Reading side-chain swaps in a minibinder for a methyltransferase

The target is an S-adenosyl-L-methionine-dependent methyltransferase from Gigasporaceae, or possibly one domain of it.

Target sequence: MGNCSCRSNSNNKLESGEEYVTQDNLPTTVEKRTNRFSKKSVIPTLPIFNEDENLRYPLHDTDDIITHSQLQHNIHRYIWQNNFSSPVDDLLRKGRARVLEIGCGDGTWTIDLAKEFTWSLFTAIDTHSRFDRRVENTNVTFLKADVLDGLPFDPDTFDLVYMRFLSFSENQWLDKVANEIVRVCKPGGWIEIMDCTNQYAPKGSATTQLESVYHEYLKSKNIDLILNPRFEEYLRSTNKITVIRREEKKVTLGKGGGKVGPLLLQNITATWEQSKKTLSELMGISEKDFDILIRTFQKEVNDLKTSTRYIRIYGQKVVE

Starting binder sequence: GFSKEELEEILENTEEKIEEIEKELKETEGMKSKIKKRYNLQMELTYNKMVRKEAKRQLEKMK

Computed backbone of the complex, before any changes:
Amino acid sequence: MGNCSCRSNSNNKLESGEEYVTQDNLPTTVEKRTNRFSKKSVIPTLPIFNEDENLRYPLHDTDDIITHSQLQHNIHRYIWQNNFSSPVDDLLRKGRARVLEIGCGDGTWTIDLAKEFTWSLFTAIDTHSRFDRRVENTNVTFLKADVLDGLPFDPDTFDLVYMRFLSFSENQWLDKVANEIVRVCKPGGWIEIMDCTNQYAPKGSATTQLESVYHEYLKSKNIDLILNPRFEEYLRSTNKITVIRREEKKVTLGKGGGKVGPLLLQNITATWEQSKKTLSELMGISEKDFDILIRTFQKEVNDLKTSTRYIRIYGQKVVE
Amino acid sequence: GFSKEELEEILENTEEKIEEIEKELKETEGMKSKIKKRYNLQMELTYNKMVRKEAKRQLEKMK
Repeated sequence: MGNCSCRSNSNNKLESGEEYVTQDNLPTTVEKRTNRFSKKSVIPTLPIFNEDENLRYPLHDTDDIITHSQLQHNIHRYIWQNNFSSPVDDLLRKGRARVLEIGCGDGTWTIDLAKEFTWSLFTAIDTHSRFDRRVENTNVTFLKADVLDGLPFDPDTFDLVYMRFLSFSENQWLDKVANEIVRVCKPGGWIEIMDCTNQYAPKGSATTQLESVYHEYLKSKNIDLILNPRFEEYLRSTNKITVIRREEKKVTLGKGGGKVGPLLLQNITATWEQSKKTLSELMGISEKDFDILIRTFQKEVNDLKTSTRYIRIYGQKVVE
Repeated sequence: GFSKEELEEILENTEEKIEEIEKELKETEGMKSKIKKRYNLQMELTYNKMVRKEAKRQLEKMK
């Protein structure tokens, strides 16, 4: 799910310039230790039909206890049937390609890619050190960095620069972010931005209230989700990006959404429940009344077959 | 594939490269002015260590 649970907010404290790149920081026992890092996550296994056997990324492979962020990743990977839309799969398989993830959180996306593309090199940055250092992979490097402070990389370093669910103001995009991600991308390399619209349709009253307060909360942090359709404009403003593509996936929540629908609804619900105190205060209601609103939202979504949308914007840096 | 002699040469050259990179990383330790250089060195180190690991794996299969 793309509802802000994975969002990195650049307004947090940042320790830029930290050099945490060594082979000893790469997880060597990722597969052996993933089961030990579950915290309070209660993750239902997806009901399994053999219909998923032909999919590159089936959902029934989630027998382990996994985190909220891992569930979100598995859901998105299922929806898209890939980890990126940029046309770099063959390049990554041939090896020695370099990938940067900005806003990696606990590193789930990068670690998953590094397992599949074992001969390419992955660098993942976040303003907060949430990744588990005991999860070692020889082709992954984690760093603490903030794009707003300038990335600690030379120009033209990466074949793919990837961001998902990151929130910046329009001024931050235009003044810094777009130029930095283009600077570190190789000529002929790709930049890809994935996000959700956080807009629901059709919707009832409970869904409308939750959507509105969530948008209000984010705006109070200088995050305007209306800016998601403007990623193309930000990339174009650099005058260095060509071949800009937009892809969207409409996903029905709850019962009407096939195998992923109920899991997506649970994931969205968990995101709002994690913010219950803040959101209920903004609404001027009790936490108990917020719980009622959440249950009403779940019923509305099922009854109305409410959907939301995920977007990917990706473009190629001009060749010299 | 590579012959045993080719793999042994690859391993020797890779070990030399690793030693050179590790020396330079040690010499630049803690120098914030060298962050970009150190990152580039780390990426090359990672790649060479991957090559070393694979070369050793292939040589072991030849025993």

Every structure and outcome here is a computed prediction, untested by experiment.

We begin with N13T, in the binder's first helix, where the asparagine has no lasting contact with the target. Does this candidate improve predicted binding?

Result: No, it is a large regression, and the binder can no longer be placed confidently on the target. Threonine branches close to the backbone and may suit this stretch of helix poorly, but no contact explains the loss.

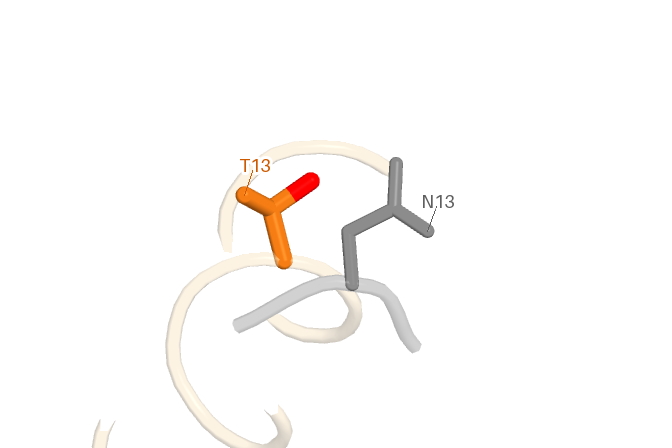
The binder's N13T swap, old side chain gray and new one orange, with no target residue near enough to appear in blue. Only one of the repeated predictions is pictured each time, with dashes for its possible hydrogen bonds; the text counts only contacts that most of the models share.

Q42N shortens a glutamine in the binder's second helix that has no steady partner on the target. What does it do to predicted binding?

Result: It weakens it greatly, leaving the binding pose uncertain. The amide group survives, so perhaps what matters is glutamine's reach or its greater tendency to form helices.

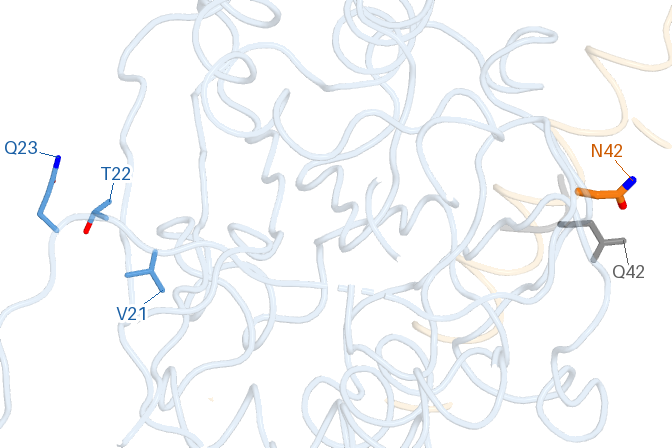
The binder's Q42N swap beside target residues V21, T22 and Q23.

Farther along that helix, K49Y puts an aromatic ring in place of a lysine with no regular target contact. Could it cost the binder some grip?

Result: Yes, the predicted grip loosens. No reliable pose emerges, and the contacts offer no reason why.

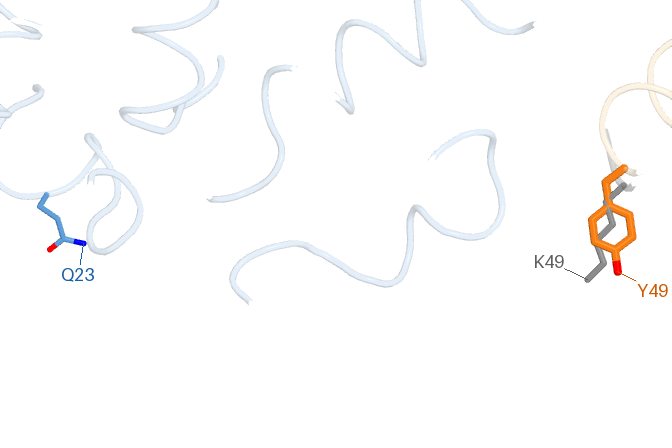
The binder's K49Y swap near target residue Q23.

Back at the binder's Q42, which holds nothing steadily, Q42K introduces a positive charge. Is this an improvement in modelled binding?

Result: No, it is a severe step back, with the binder's placement in doubt. Lysine is long and comfortable in helices, so length and helix preference alone cannot explain both swaps here. The position may need glutamine's combination of reach and a neutral amide.

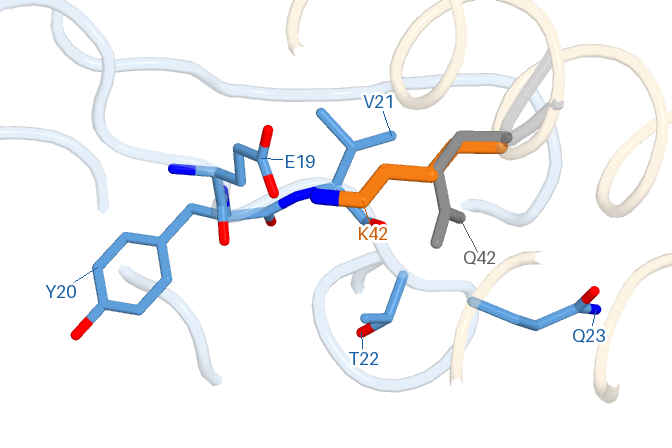
The Q42K variant laid onto the earlier design's pose, with target residues E19, Y20, V21, T22 and Q23.

The binder's E44, in the second helix, forms salt bridges with target R96 and R98. What does E44F do to computed binding?

Result: It weakens it sharply, and no dependable pose remains. Phenylalanine cannot offset two positive arginines, so the loss of charge pairing is the likely cause.

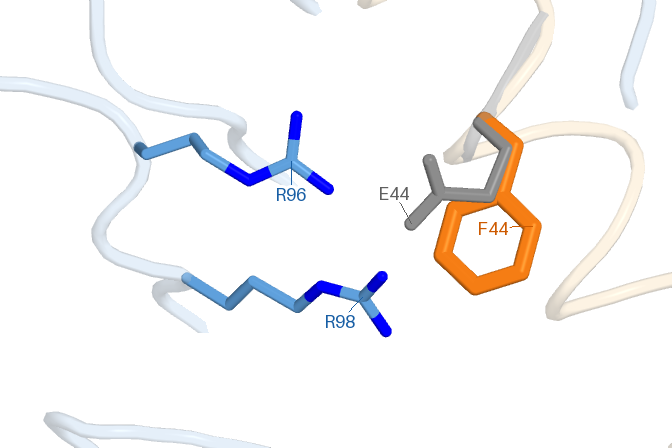
The E44F variant laid onto the earlier design's pose, with target R96 and R98.

K53Y replaces another second-helix lysine that makes no consistent contact with the target. Could this loosen the binder's hold?

Result: Yes, the predicted hold is far looser and the pose unsettled. With no lost contact to blame, the cause is unclear.

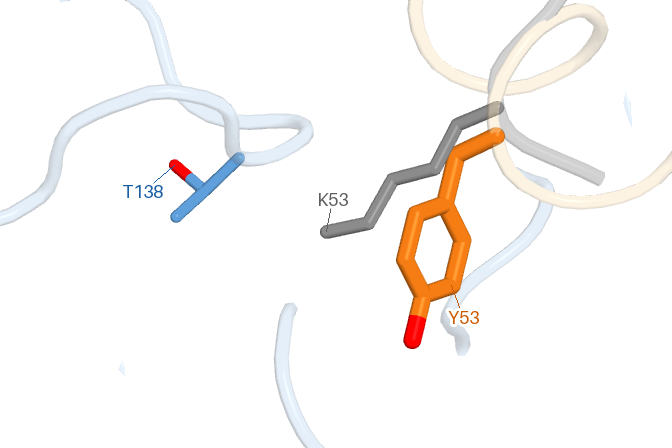
The binder's K53Y swap near target residue T138.

Now consider E44Y, which offers target R96 and R98 a ring with a hydroxyl in place of their glutamate partner. Does this candidate improve expected binding?

Result: No, it falls far behind and has no trustworthy pose. A hydroxyl can form hydrogen bonds, but it is probably a poor substitute for a negative charge between arginines.

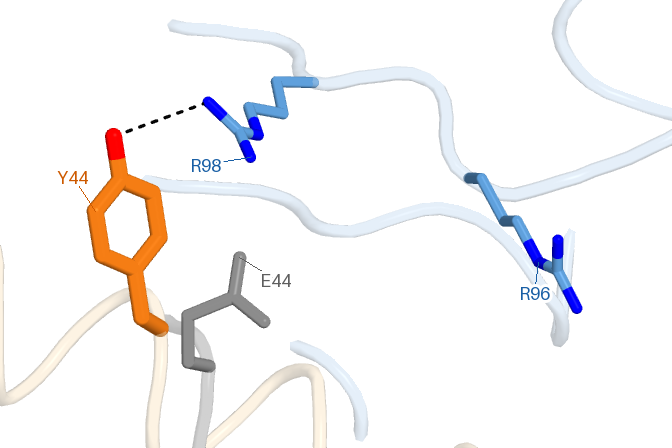
The binder's E44Y swap with target R96 and R98.

Next door, the binder's M43 rests against target R98 and L121. What does M43Q do to predicted binding?

Result: It weakens it, and the binder's position becomes uncertain. Glutamine is similar in length to methionine but polar, so it probably sits less well against leucine and the hydrocarbon stem of arginine.

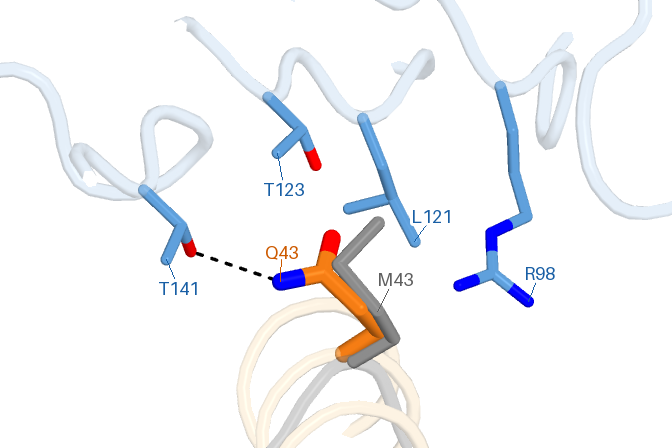
The binder's M43Q swap among target R98, L121, T123 and T141.

M31H changes a methionine in the loop between the binder's helices, with no steady target contact. Could it cost any grip?

Result: Yes, the modelled grip loosens greatly, and the complex is no longer confidently predicted. The loop may help set how the helices meet, though the contacts cannot tell us.

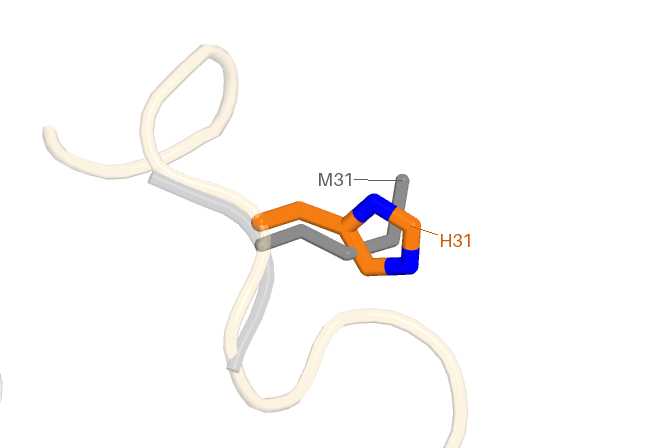
The M31H variant laid onto the earlier design's pose, with no target residue close enough to draw.

In the binder's first helix, K17T replaces a lysine that has no lasting target partner. Does this variant improve predicted binding?

Result: Yes, it is an improvement, and it replaces the starting sequence as the best design so far. The threonine has no steady target contact either, so any benefit is presumably indirect. K17T is carried forward.

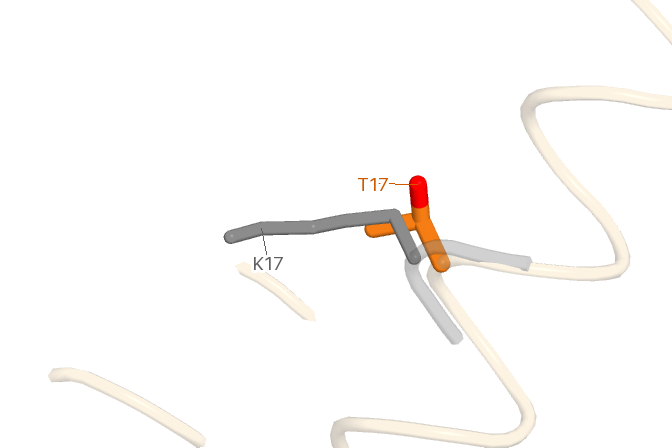
The binder's K17T swap, with no target residue within drawing range.

With K17T in place, Q42N is tried again, shortening a binder glutamine that still lacks a steady target contact. What does it do to computed binding now?

Result: It again weakens it greatly and leaves the pose in doubt. The apparent preference for glutamine holds in both backgrounds, although no contact accounts for it.

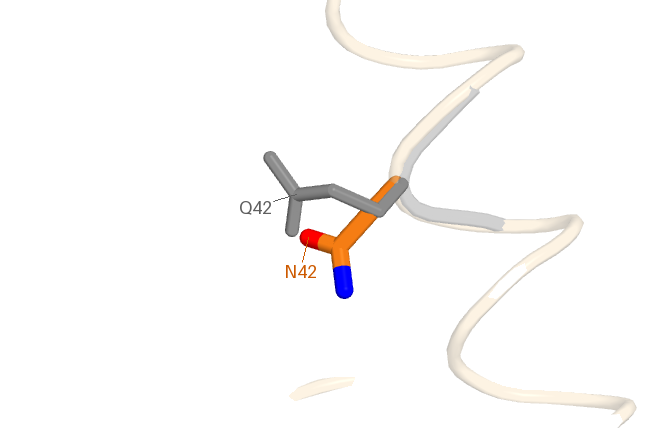
The Q42N variant laid onto the earlier design's pose, with no target residue near enough to show.

The binder's Y39, in the second helix, hydrogen-bonds to target T123 and nestles against T123, L143, F153 and F158. Y39F removes only its hydroxyl. Could that cost some grip?

Result: Yes, the predicted grip is far looser, with no reliable placement. Since the ring remains, the hydroxyl seems important, whether through that hydrogen bond or through some other effect on how the ring sits.

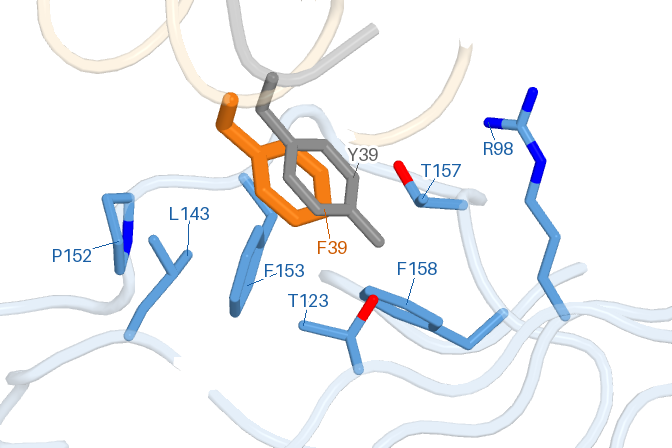
The binder's Y39F swap with target residues including T123, L143, F153 and F158.

F2Y adds a hydroxyl to a phenylalanine in the binder's opening loop, which has no regular target contact. Does this improve modelled binding?

Result: Yes, and F2Y joins K17T in the best design so far. The tyrosine gains no steady contact, while binder Y47 stops resting on target W119. A more polar ring may suit an exposed loop, but the contacts do not explain the gain.

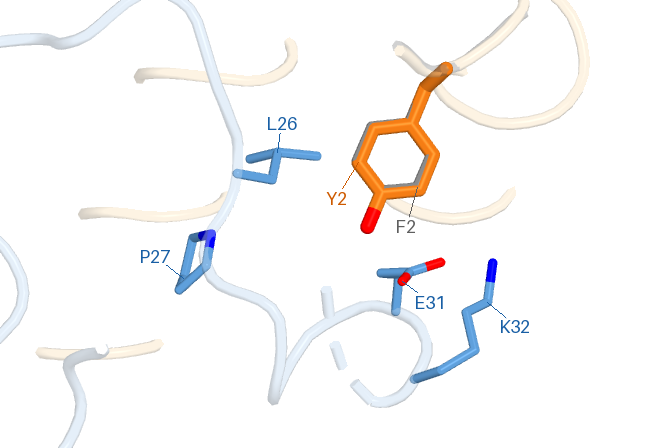
The F2Y swap, with the old binder laid onto the new pose, near target L26, P27, E31 and K32.

Early in the second helix, binder I35 just grazes target P152. What does I35L, the same size but differently branched, do to predicted binding?

Result: It weakens it greatly. Leucine makes no steady target contact, yet losing so faint a touch hardly explains the drop. Isoleucine's shape may also matter to the binder's own packing.

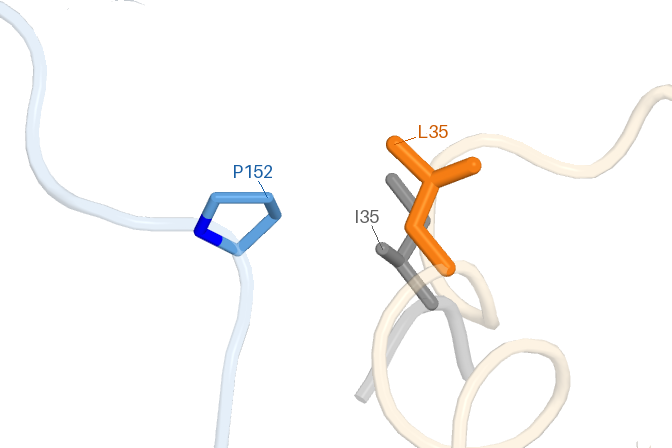
The binder's I35L swap beside target P152.

E44W puts the largest aromatic side chain where the binder's glutamate pairs with target R96 and R98. Could it cost the binder some hold?

Result: Yes, the expected hold is much looser and the pose unresolved. Rings can stack against arginine, but all three tried here fare badly, suggesting that this site needs negative charge, has little room for bulk, or both.

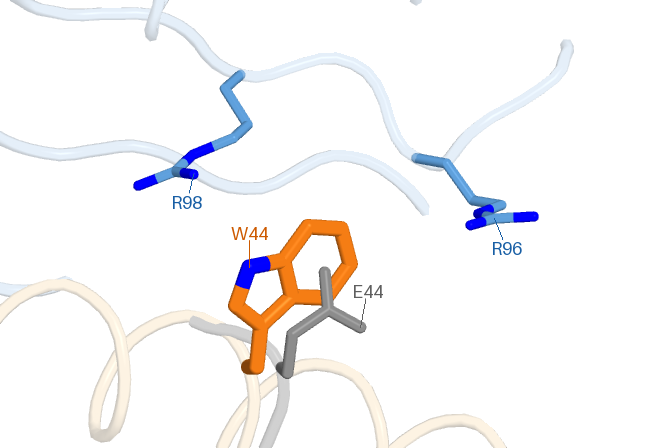
The binder's E44W swap with target R96 and R98.

Binder K36, near the start of the second helix, lies against target P152, F153 and D154, with its positive charge close to that of target R183. Does K36P improve predicted binding?

Result: Yes, and it is kept in the best design so far. Proline retains those three packing partners without the like-charge encounter. Binder Y39 now leans on target P152 but gives up its hydrogen bond to T123 and its packing with T123 and F158. Binder M43 gains target T157 and F158.

Relief of repulsion is a plausible reason, and proline, usually disruptive in mid-helix, is more easily tolerated near a helix's start. The shifted packing may contribute too. Notice that the hydrogen bond to target T123 proves dispensable here, so it may not be the whole explanation for Y39F.

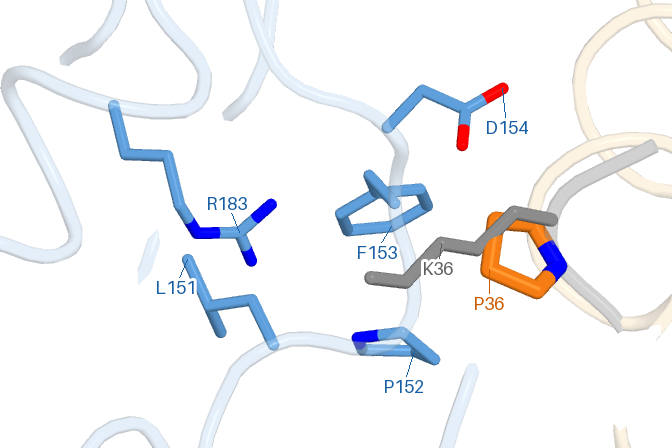
The binder's K36P swap with target L151, P152, F153, D154 and R183.

The best design overall carries F2Y, K17T and K36P. It is predicted to bind far better than the starting design, with a confidently modelled interface.

Final binder sequence: GYSKEELEEILENTEETIEEIEKELKETEGMKSKIPKRYNLQMELTYNKMVRKEAKRQLEKMK

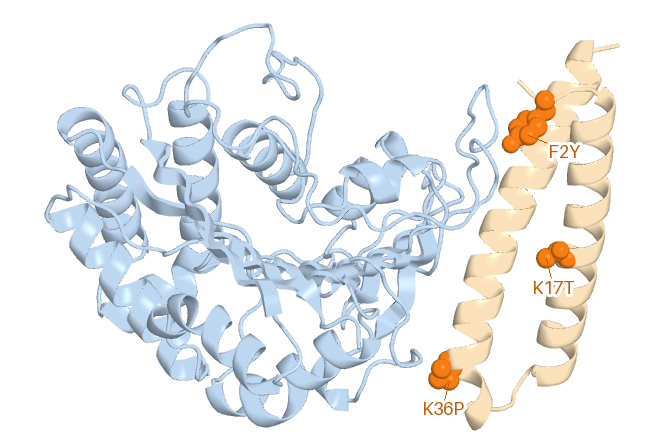
The whole final complex, target pale blue and binder pale orange, with the side chains changed by F2Y, K17T and K36P as orange spheres.

So what does this target want from a binder? The predictions favor an interface carried by the second helix, with polar anchors beside hydrophobic packing. Binder E44 supplies a negative charge for target R96 and R98, and binder N40 hydrogen-bonds to target R98 and D154. Position 43 favors nonpolar methionine over glutamine, ending up against target R98, F153, T157 and F158. Position 39 favors tyrosine, hydroxyl included, against target L143, P152 and F153. Position 36 favors a compact, uncharged proline over a lysine near target R183.

Other contacts extend the surface, though no swap tests them: binder T46 meets target L121, binder Y47 meets target R96 and L121, binder M50 and E54 meet target W119, and binder I10 and E54 meet target L26. The favored tyrosine at binder position 2 also reaches that leucine in the final complex.

The predictions argue against aromatic rings at binder positions 44, 49 and 53, and against assuming that a residue with little or no target contact is free to change. They favor threonine at binder position 17, but prefer N13, M31, I35 and Q42 to every replacement tried, however mild it looks.